The target is a phosphohistidine phosphatase from Alteromonadaceae. Its binding site combines an exposed strand, acidic loops and a neighboring helix with both charged and nonpolar side chains.

Target sequence: MQIFIMRHGEAQSRFSQDASRELTPLGQAESVATGKWLSQSAEQVSLAIVSPYVRARQTLRSVQRQVPVTEVMQTEDVTPYGDATDFRDYLRALIETRPELTSILIVSHMPFVSALVDALCQQQHSLLFATAGVAELSFDVSSAQANLVRQYIP

Starting minibinder, 87 residues: GKELDLPEFKKKLEEFRKEVEKEFGAKIEIAILLVPRSPESGRKGNLVLVVVELTVEKKDVERVAEKINKFEREYRDLGVRVAIFEN

Folding the sequences together gives this model.
């Protein structure tokens, strides 16, 4: 199965509340470009998991313009304050109970996206994500092991 | 540190669910899953996964989701995690 881990697009400078910062026009364009790349890498996204922060949700909406997404799940586990090890354990359990899932997209923030790649791969990649950048992992359900396949920078 | 009292948590969760359903005319369906933590997490106990299927008027989705997230924050240190699916 495929797991795509994506950092939100470029967001406006903070004025009052971090959670409500919106994408810039560039951030929206970056997210659309990554969505086009995703549409070439997978026929559809079975499940998108998104941070409740506005910039992450807007990023996902831009991706959805380019690739079908069957289900959307929101969780605070993938905010900047999320614990990547706890979320990995969660994600493994979800995949085990949902064998119909073929592709998962996670839209989140630095540093969480980098920590999650390392936690899933059980290897220190220490990736630096560009805004709207995405890492593609292959996930072997039988071994619960992920491997980094490639990255895309819009 | 503290461990989650699961029967007491379920009672609080049910009270919360009823309050939100009444306030917004919402339907909230809940499943609870216990997920073992990996040894490398350094934390004891299971994750308590609260899977929420939310049916509510579109205009209220964000407000209900924020109430649910606020409820989760009170229990995050005890291993509670919430996933929200919009119907």
């Amino acid at each position: 199965m495929q797991i795509f881990i994506m950092r939100h697009g470029e967001a406006q400078s903070r004025f009052s509340q971090d959670a409500s910062r919106e994408l810039t026009p560039l951030g929206q364009a970056e997210s659309v470009a990554t969505g086009k790349w995703l549409s070439q890498s997978a026929e559809q996204v079975s499940l998108a998991i998104v941070s409740p922060y506005v910039r992450a949700r807007q990023t996902l909406r831009s991706v959805q313009r380019q690739v079908p997404v069957t289900e959307v799940m929101q969780t605070e586990d993938v905010t900047p304050y999320g614990d990547a090890t706890d979320f990995r354990d969660y994600l493994r359990a979800l995949i085990e109970t949902r064998p119909e899932l073929t592709s998962i997209l996670i839209v989140s923030h630095m540093p969480f996206v980098s920590a999650l790649v390392d936690a899933l791969c059980q290897q220190q990649h220490s990736l630096l994500f560009a805004t709207a950048g995405v890492a593609e992992l292959s996930f072997d359900v039988s071994s619960a092991q992920a491997n980094l396949v490639r990255q895309y920078i819009p | 540190g503290k461990e989650l009292d699961l029967p007491e948590f379920k009672k609080k969760l049910e009270e919360f669910r009823k309050e939100v359903e009444k306030e917004f005319g919402a339907k909230i369906e809940i499943a609870i899953l216990l997920v073992p933590r990996s040894p490398e997490s350094g934390r004891k106990g299971n994750l308590v996964l609260v899977v929420v299927e939310l049916t509510v008027e579109k205009k209220d989705v964000e407000r209900v989701a924020e109430k649910i997230n606020k409820f989760e924050r009170e229990y995050r240190d005890l291993g509670v995690r919430v996933a929200i699916f919009e119907n």

All structures and binding effects described here are computed rather than measured. Every edit is made to the binder.

## Trial 1

What happens on changing glutamate 40 to threonine, arginine 73 to tryptophan and alanine 83 to valine?

Prediction: The modelled interaction gets weaker, so the starting design stays. No reliable pose emerges, but losing the salt bridges from Glu40 to target Arg88 and from Arg73 to target Glu76 may contribute.

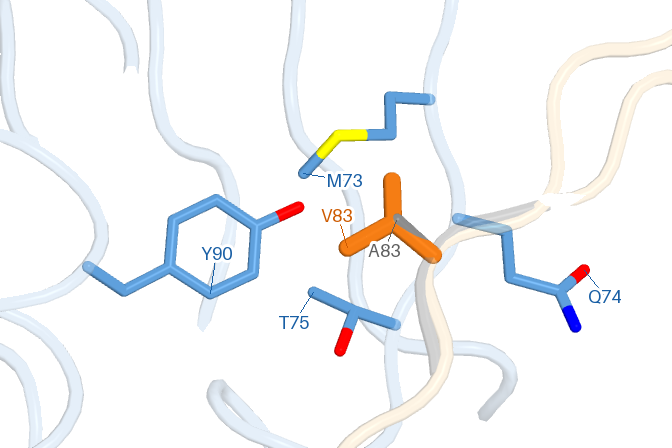
Alanine 83 (gray) to valine (orange), overlaid on the earlier pose, with target Met73, Gln74, Thr75 and Tyr90 in blue. Here and below, any dashes link polar atoms that lie close in one sampled model; the description keeps to bonds found in a majority of the models.

## Trial 2

What about alanine 31 to lysine, arginine 43 to lysine and asparagine 46 to glycine?

Prediction: Together they are predicted to boost binding greatly, and all are kept. Loop residue 43 still pairs with target Asp83 and Asp86, positions 31 and 46 make no steady contact, and binder Arg81 gains packing against target Tyr90. No single edit can be credited.

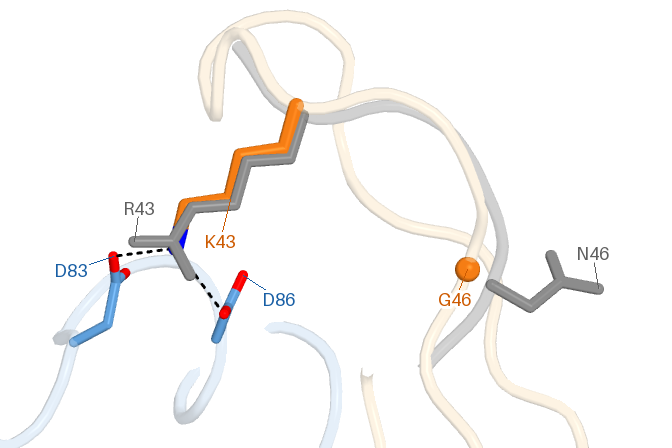
Arginine 43 to lysine and asparagine 46 to glycine, with target Asp83 and Asp86.

## Trial 3

How do serine 38 to tyrosine and isoleucine 84 to tyrosine fare?

Prediction: Modelled binding is much weaker, and both are dropped. Loop residue Ser38 had hydrogen-bonded to target Arg88 and Asp89, while Ile84 paired backbones with target Gln74. Bulky rings may not fit, though the variant's placement is uncertain.

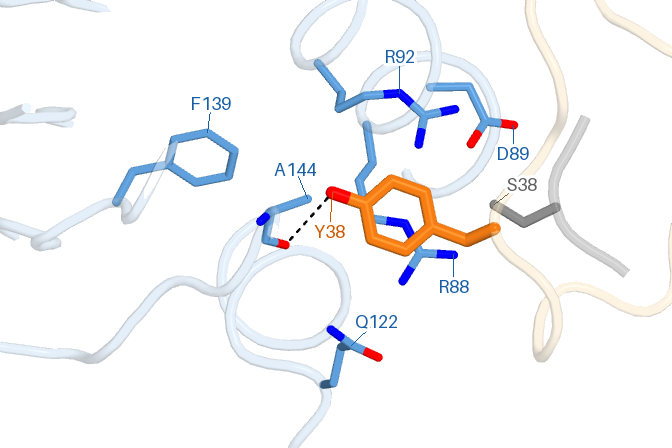
Serine 38 to tyrosine, with target Arg88, Asp89 and Arg92.

## Trial 4

What follows from arginine 81 to histidine and isoleucine 84 to glutamate?

Prediction: These third-strand edits are predicted to diminish binding sharply and are discarded. There is no dependable pose, but a short, mostly neutral histidine probably cannot replace arginine's salt bridges to target Asp77 and Asp86.

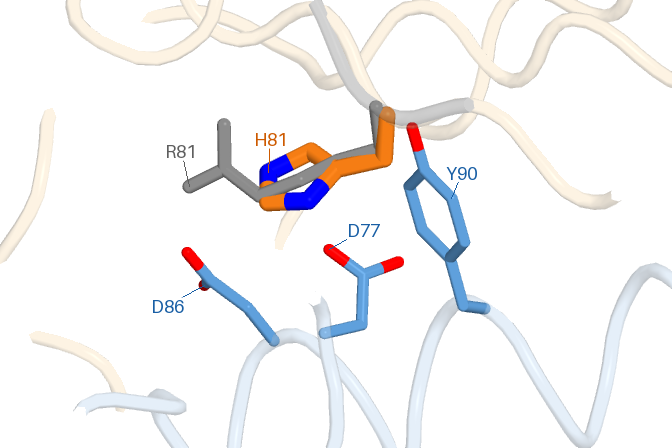
Arginine 81 to histidine, with target Asp77, Asp86 and Tyr90.

## Trial 5

What comes of arginine 37 to glycine and alanine 65 to valine?

Prediction: The computed interaction gets far weaker, so neither stays. Glycine removes a loop salt bridge to target Asp86, while valine enlarges a helix residue that only grazed target Gln74. With the pose unresolved, either could matter.

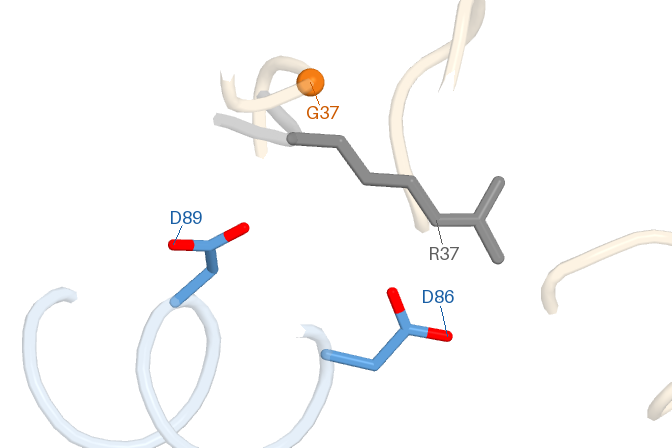
Arginine 37 to glycine, overlaid on the earlier pose, with target Asp86 and Asp89.

## Trial 6

What does glutamate 72 to alanine do?

Prediction: The modelled interaction gets much stronger, making this the best design so far. Glu72, in the second helix, had placed a negative charge beside target Asp77. Alanine makes no steady contact, so relief of repulsion is the likely cause. Binder Val35 also gains packing with target Tyr90, and binder Asn69 a hydrogen bond to target Gln74, although binder Glu66 now approaches the like-charged target Glu76.

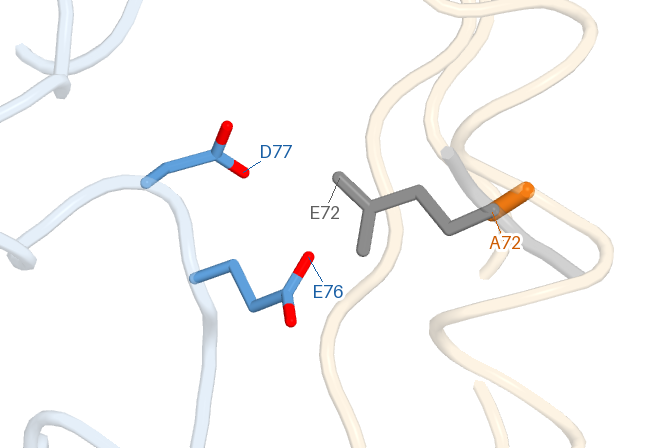
Glutamate 72 to alanine, with target Glu76 and Asp77.

## Trial 7

And glutamate 62 to isoleucine, in the same helix?

Prediction: Expected binding is essentially unchanged, and glutamate stays. Neither side chain steadily touches the target in this comparison, which may explain the indifference.

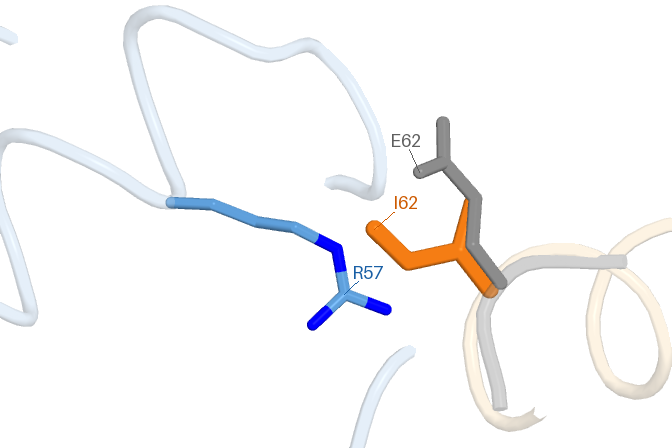
Glutamate 62 to isoleucine, with target Arg57.

## Trial 8

What about leucine 33 to valine, valine 35 to phenylalanine and glutamate 40 to lysine?

Prediction: Computed binding falls steeply, and the set is dropped. The variant cannot be placed reliably. Phenylalanine may crowd the spot where strand residue Val35 met target Asp89, Tyr90 and Ala93, and lysine could repel target Arg88, formerly a salt-bridge partner.

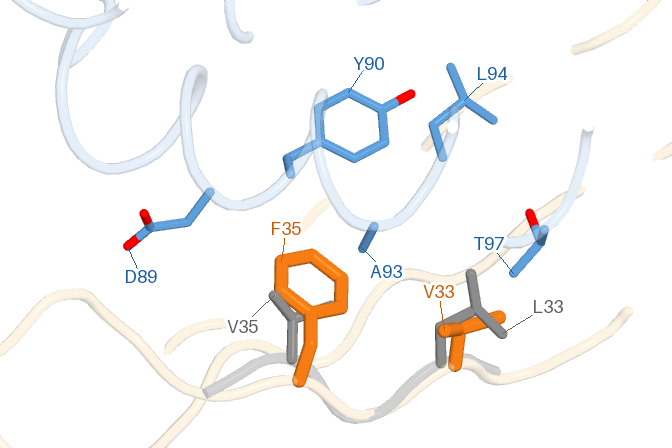
Valine 35 to phenylalanine and leucine 33 to valine, with target Tyr90, Ala93 and Thr97.

## Trial 9

How do leucine 33 to asparagine, leucine 47 to alanine and valine 82 to isoleucine fare?

Prediction: They are predicted to diminish binding greatly, and none is kept. Asn33 sits more firmly against target Thr97, but position 47 loses its packing with target Asp86, and position 82 its backbone hydrogen bond to target Thr75. The losses plausibly outweigh the gains.

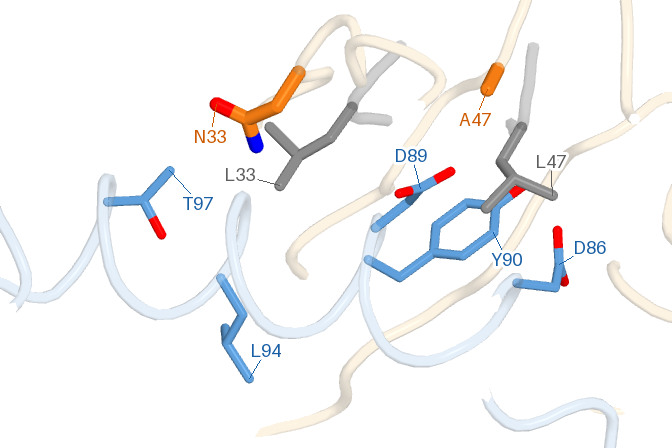
Leucine 47 to alanine and leucine 33 to asparagine, with target Asp86, Tyr90 and Thr97.

## Trial 10

What does leucine 47 to arginine do?

Prediction: The modelled interaction gets weaker, so leucine remains. Where this loop residue had rested against target Asp86, arginine forms salt bridges with target Asp86 and Asp89. These seemingly favorable contacts do not explain the result.

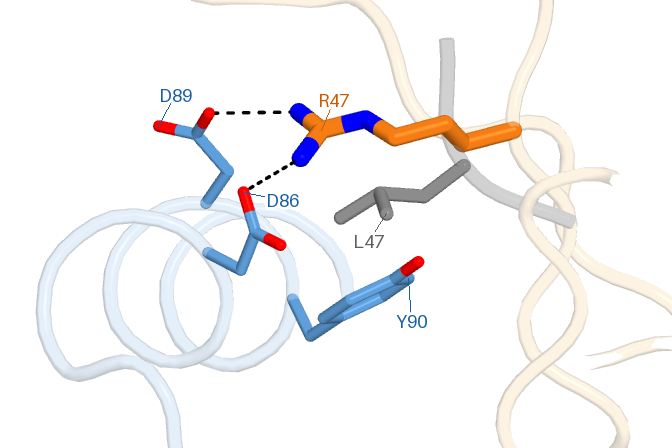
Leucine 47 to arginine, with target Asp86, Asp89 and Tyr90.

## Trial 11

What follows from leucine 49 to phenylalanine and valine 82 to lysine?

Prediction: Binding is expected to be much weaker, and both strand edits are set aside. Position 49 still meets target Tyr90, and Lys82 keeps the backbone bond to target Thr75 while adding a salt bridge to target Glu76. Binder Arg81 loses its packing with target Tyr90, at most a partial explanation.

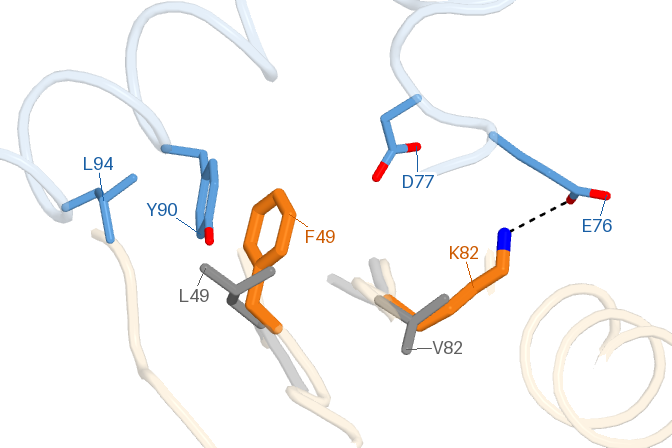
Valine 82 to lysine and leucine 49 to phenylalanine, with target Glu76 and Tyr90.

## Trial 12

What comes of serine 38 to proline and phenylalanine 85 to tyrosine?

Prediction: The computed interaction gets far weaker, and neither is adopted. Proline lacks serine's hydroxyl and backbone NH, and the hydrogen bonds to target Arg88 and Asp89 vanish, along with binder Glu40's salt bridge. Tyr85 gains a hydrogen bond to target Arg98 but leaves target Leu47. Either edit could be costly.

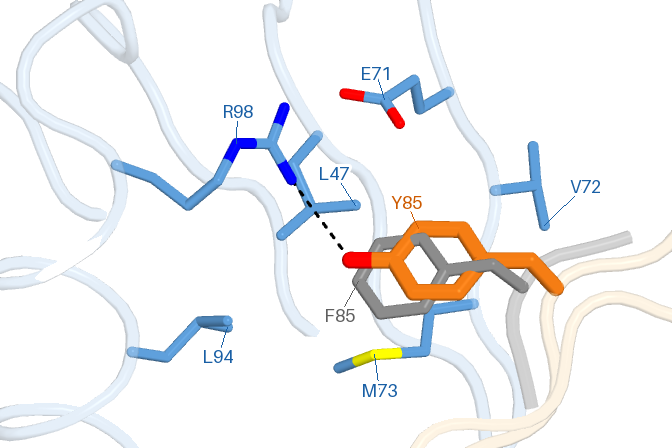
Phenylalanine 85 to tyrosine, with target Leu47, Met73 and Arg98.

## Trial 13

How do leucine 34 to lysine and arginine 76 to tyrosine fare?

Prediction: The pair is predicted to boost binding and is carried forward. Strand position 34 has no steady target contact before or after. Helix position 76 goes from grazing target Tyr81, Gly82 and Asp83 to grazing Asp77 and Asp83. Such light contacts leave the gain unexplained.

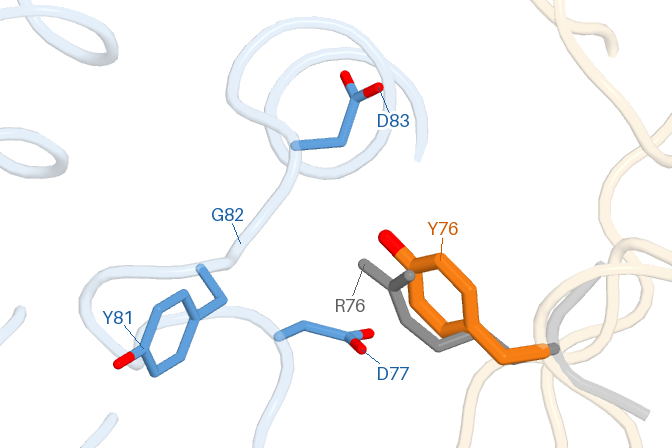
Arginine 76 to tyrosine, with target Asp77, Tyr81, Gly82 and Asp83.

## Trial 14

What does phenylalanine 85 to tyrosine do alone?

Prediction: Modelled binding gets much weaker, so phenylalanine stays. The ring still meets target Leu47 and Met73 but leaves Glu71, and binder Glu86 loses its backbone pairing with target Val72. The added hydroxyl may suit this largely nonpolar patch poorly, which would also fit trial 12.

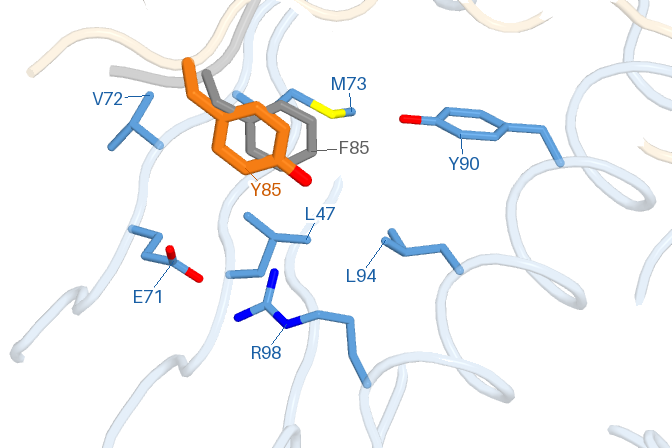
Phenylalanine 85 to tyrosine, with target Leu47, Glu71, Val72 and Met73.

## Trial 15

And leucine 49 to phenylalanine alone?

Prediction: The modelled interaction holds about level, and leucine is retained. The ring keeps contact with target Asp86 and also reaches Asp89 and Tyr90, without evident benefit. This suggests that Lys82 drove the decline in trial 11, although the surrounding design differs.

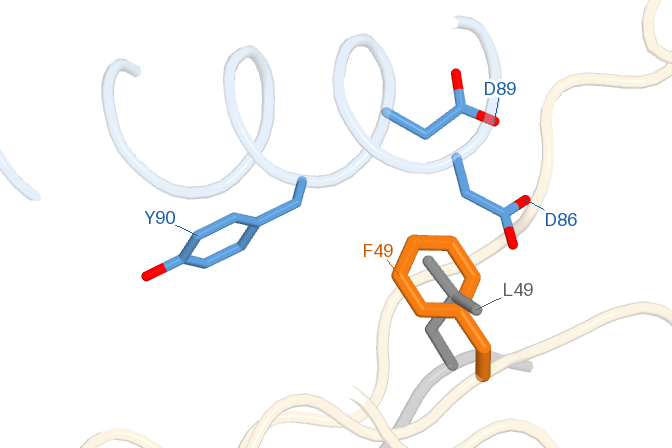
Leucine 49 to phenylalanine, with target Asp86, Asp89 and Tyr90.

## What the predictions favor

The best design overall comes from trial 13 and is predicted to bind far more strongly than the start. It carries Lys31, Lys34, Lys43, Gly46, Ala72 and Tyr76.

Final sequence: GKELDLPEFKKKLEEFRKEVEKEFGAKIEIKILKVPRSPESGKKGGLVLVVVELTVEKKDVERVAEKINKFAREYYDLGVRVAIFEN

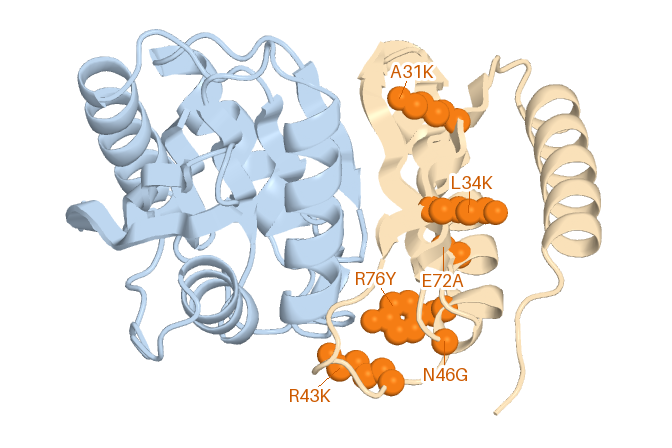
The final complex, with the target pale blue, the binder pale orange and the changed side chains as orange spheres.

The predictions favor a binder strand whose backbone, at Val82, Ile84 and Glu86, hydrogen-bonds to target Thr75, Gln74 and Val72, with phenylalanine at 85 against target Leu47 and Met73. Positive side chains at binder positions 37, 43, 73 and 81 meet the target's acidic Glu76, Asp83 and Asp86. Along the target's helix, the favored binder offers a compact nonpolar Val35, a small hydrogen-bonding Ser38 and an acidic Glu40 facing target Arg88.

The clearest things to avoid in the binder are negative charge at 72, tyrosine at 85 and arginine at 47. Bulky rings at 35 or 38 and proline at 38 also look unfavorable, though they appear only alongside other edits. Extra salt bridges or packing do not by themselves ensure stronger predicted binding.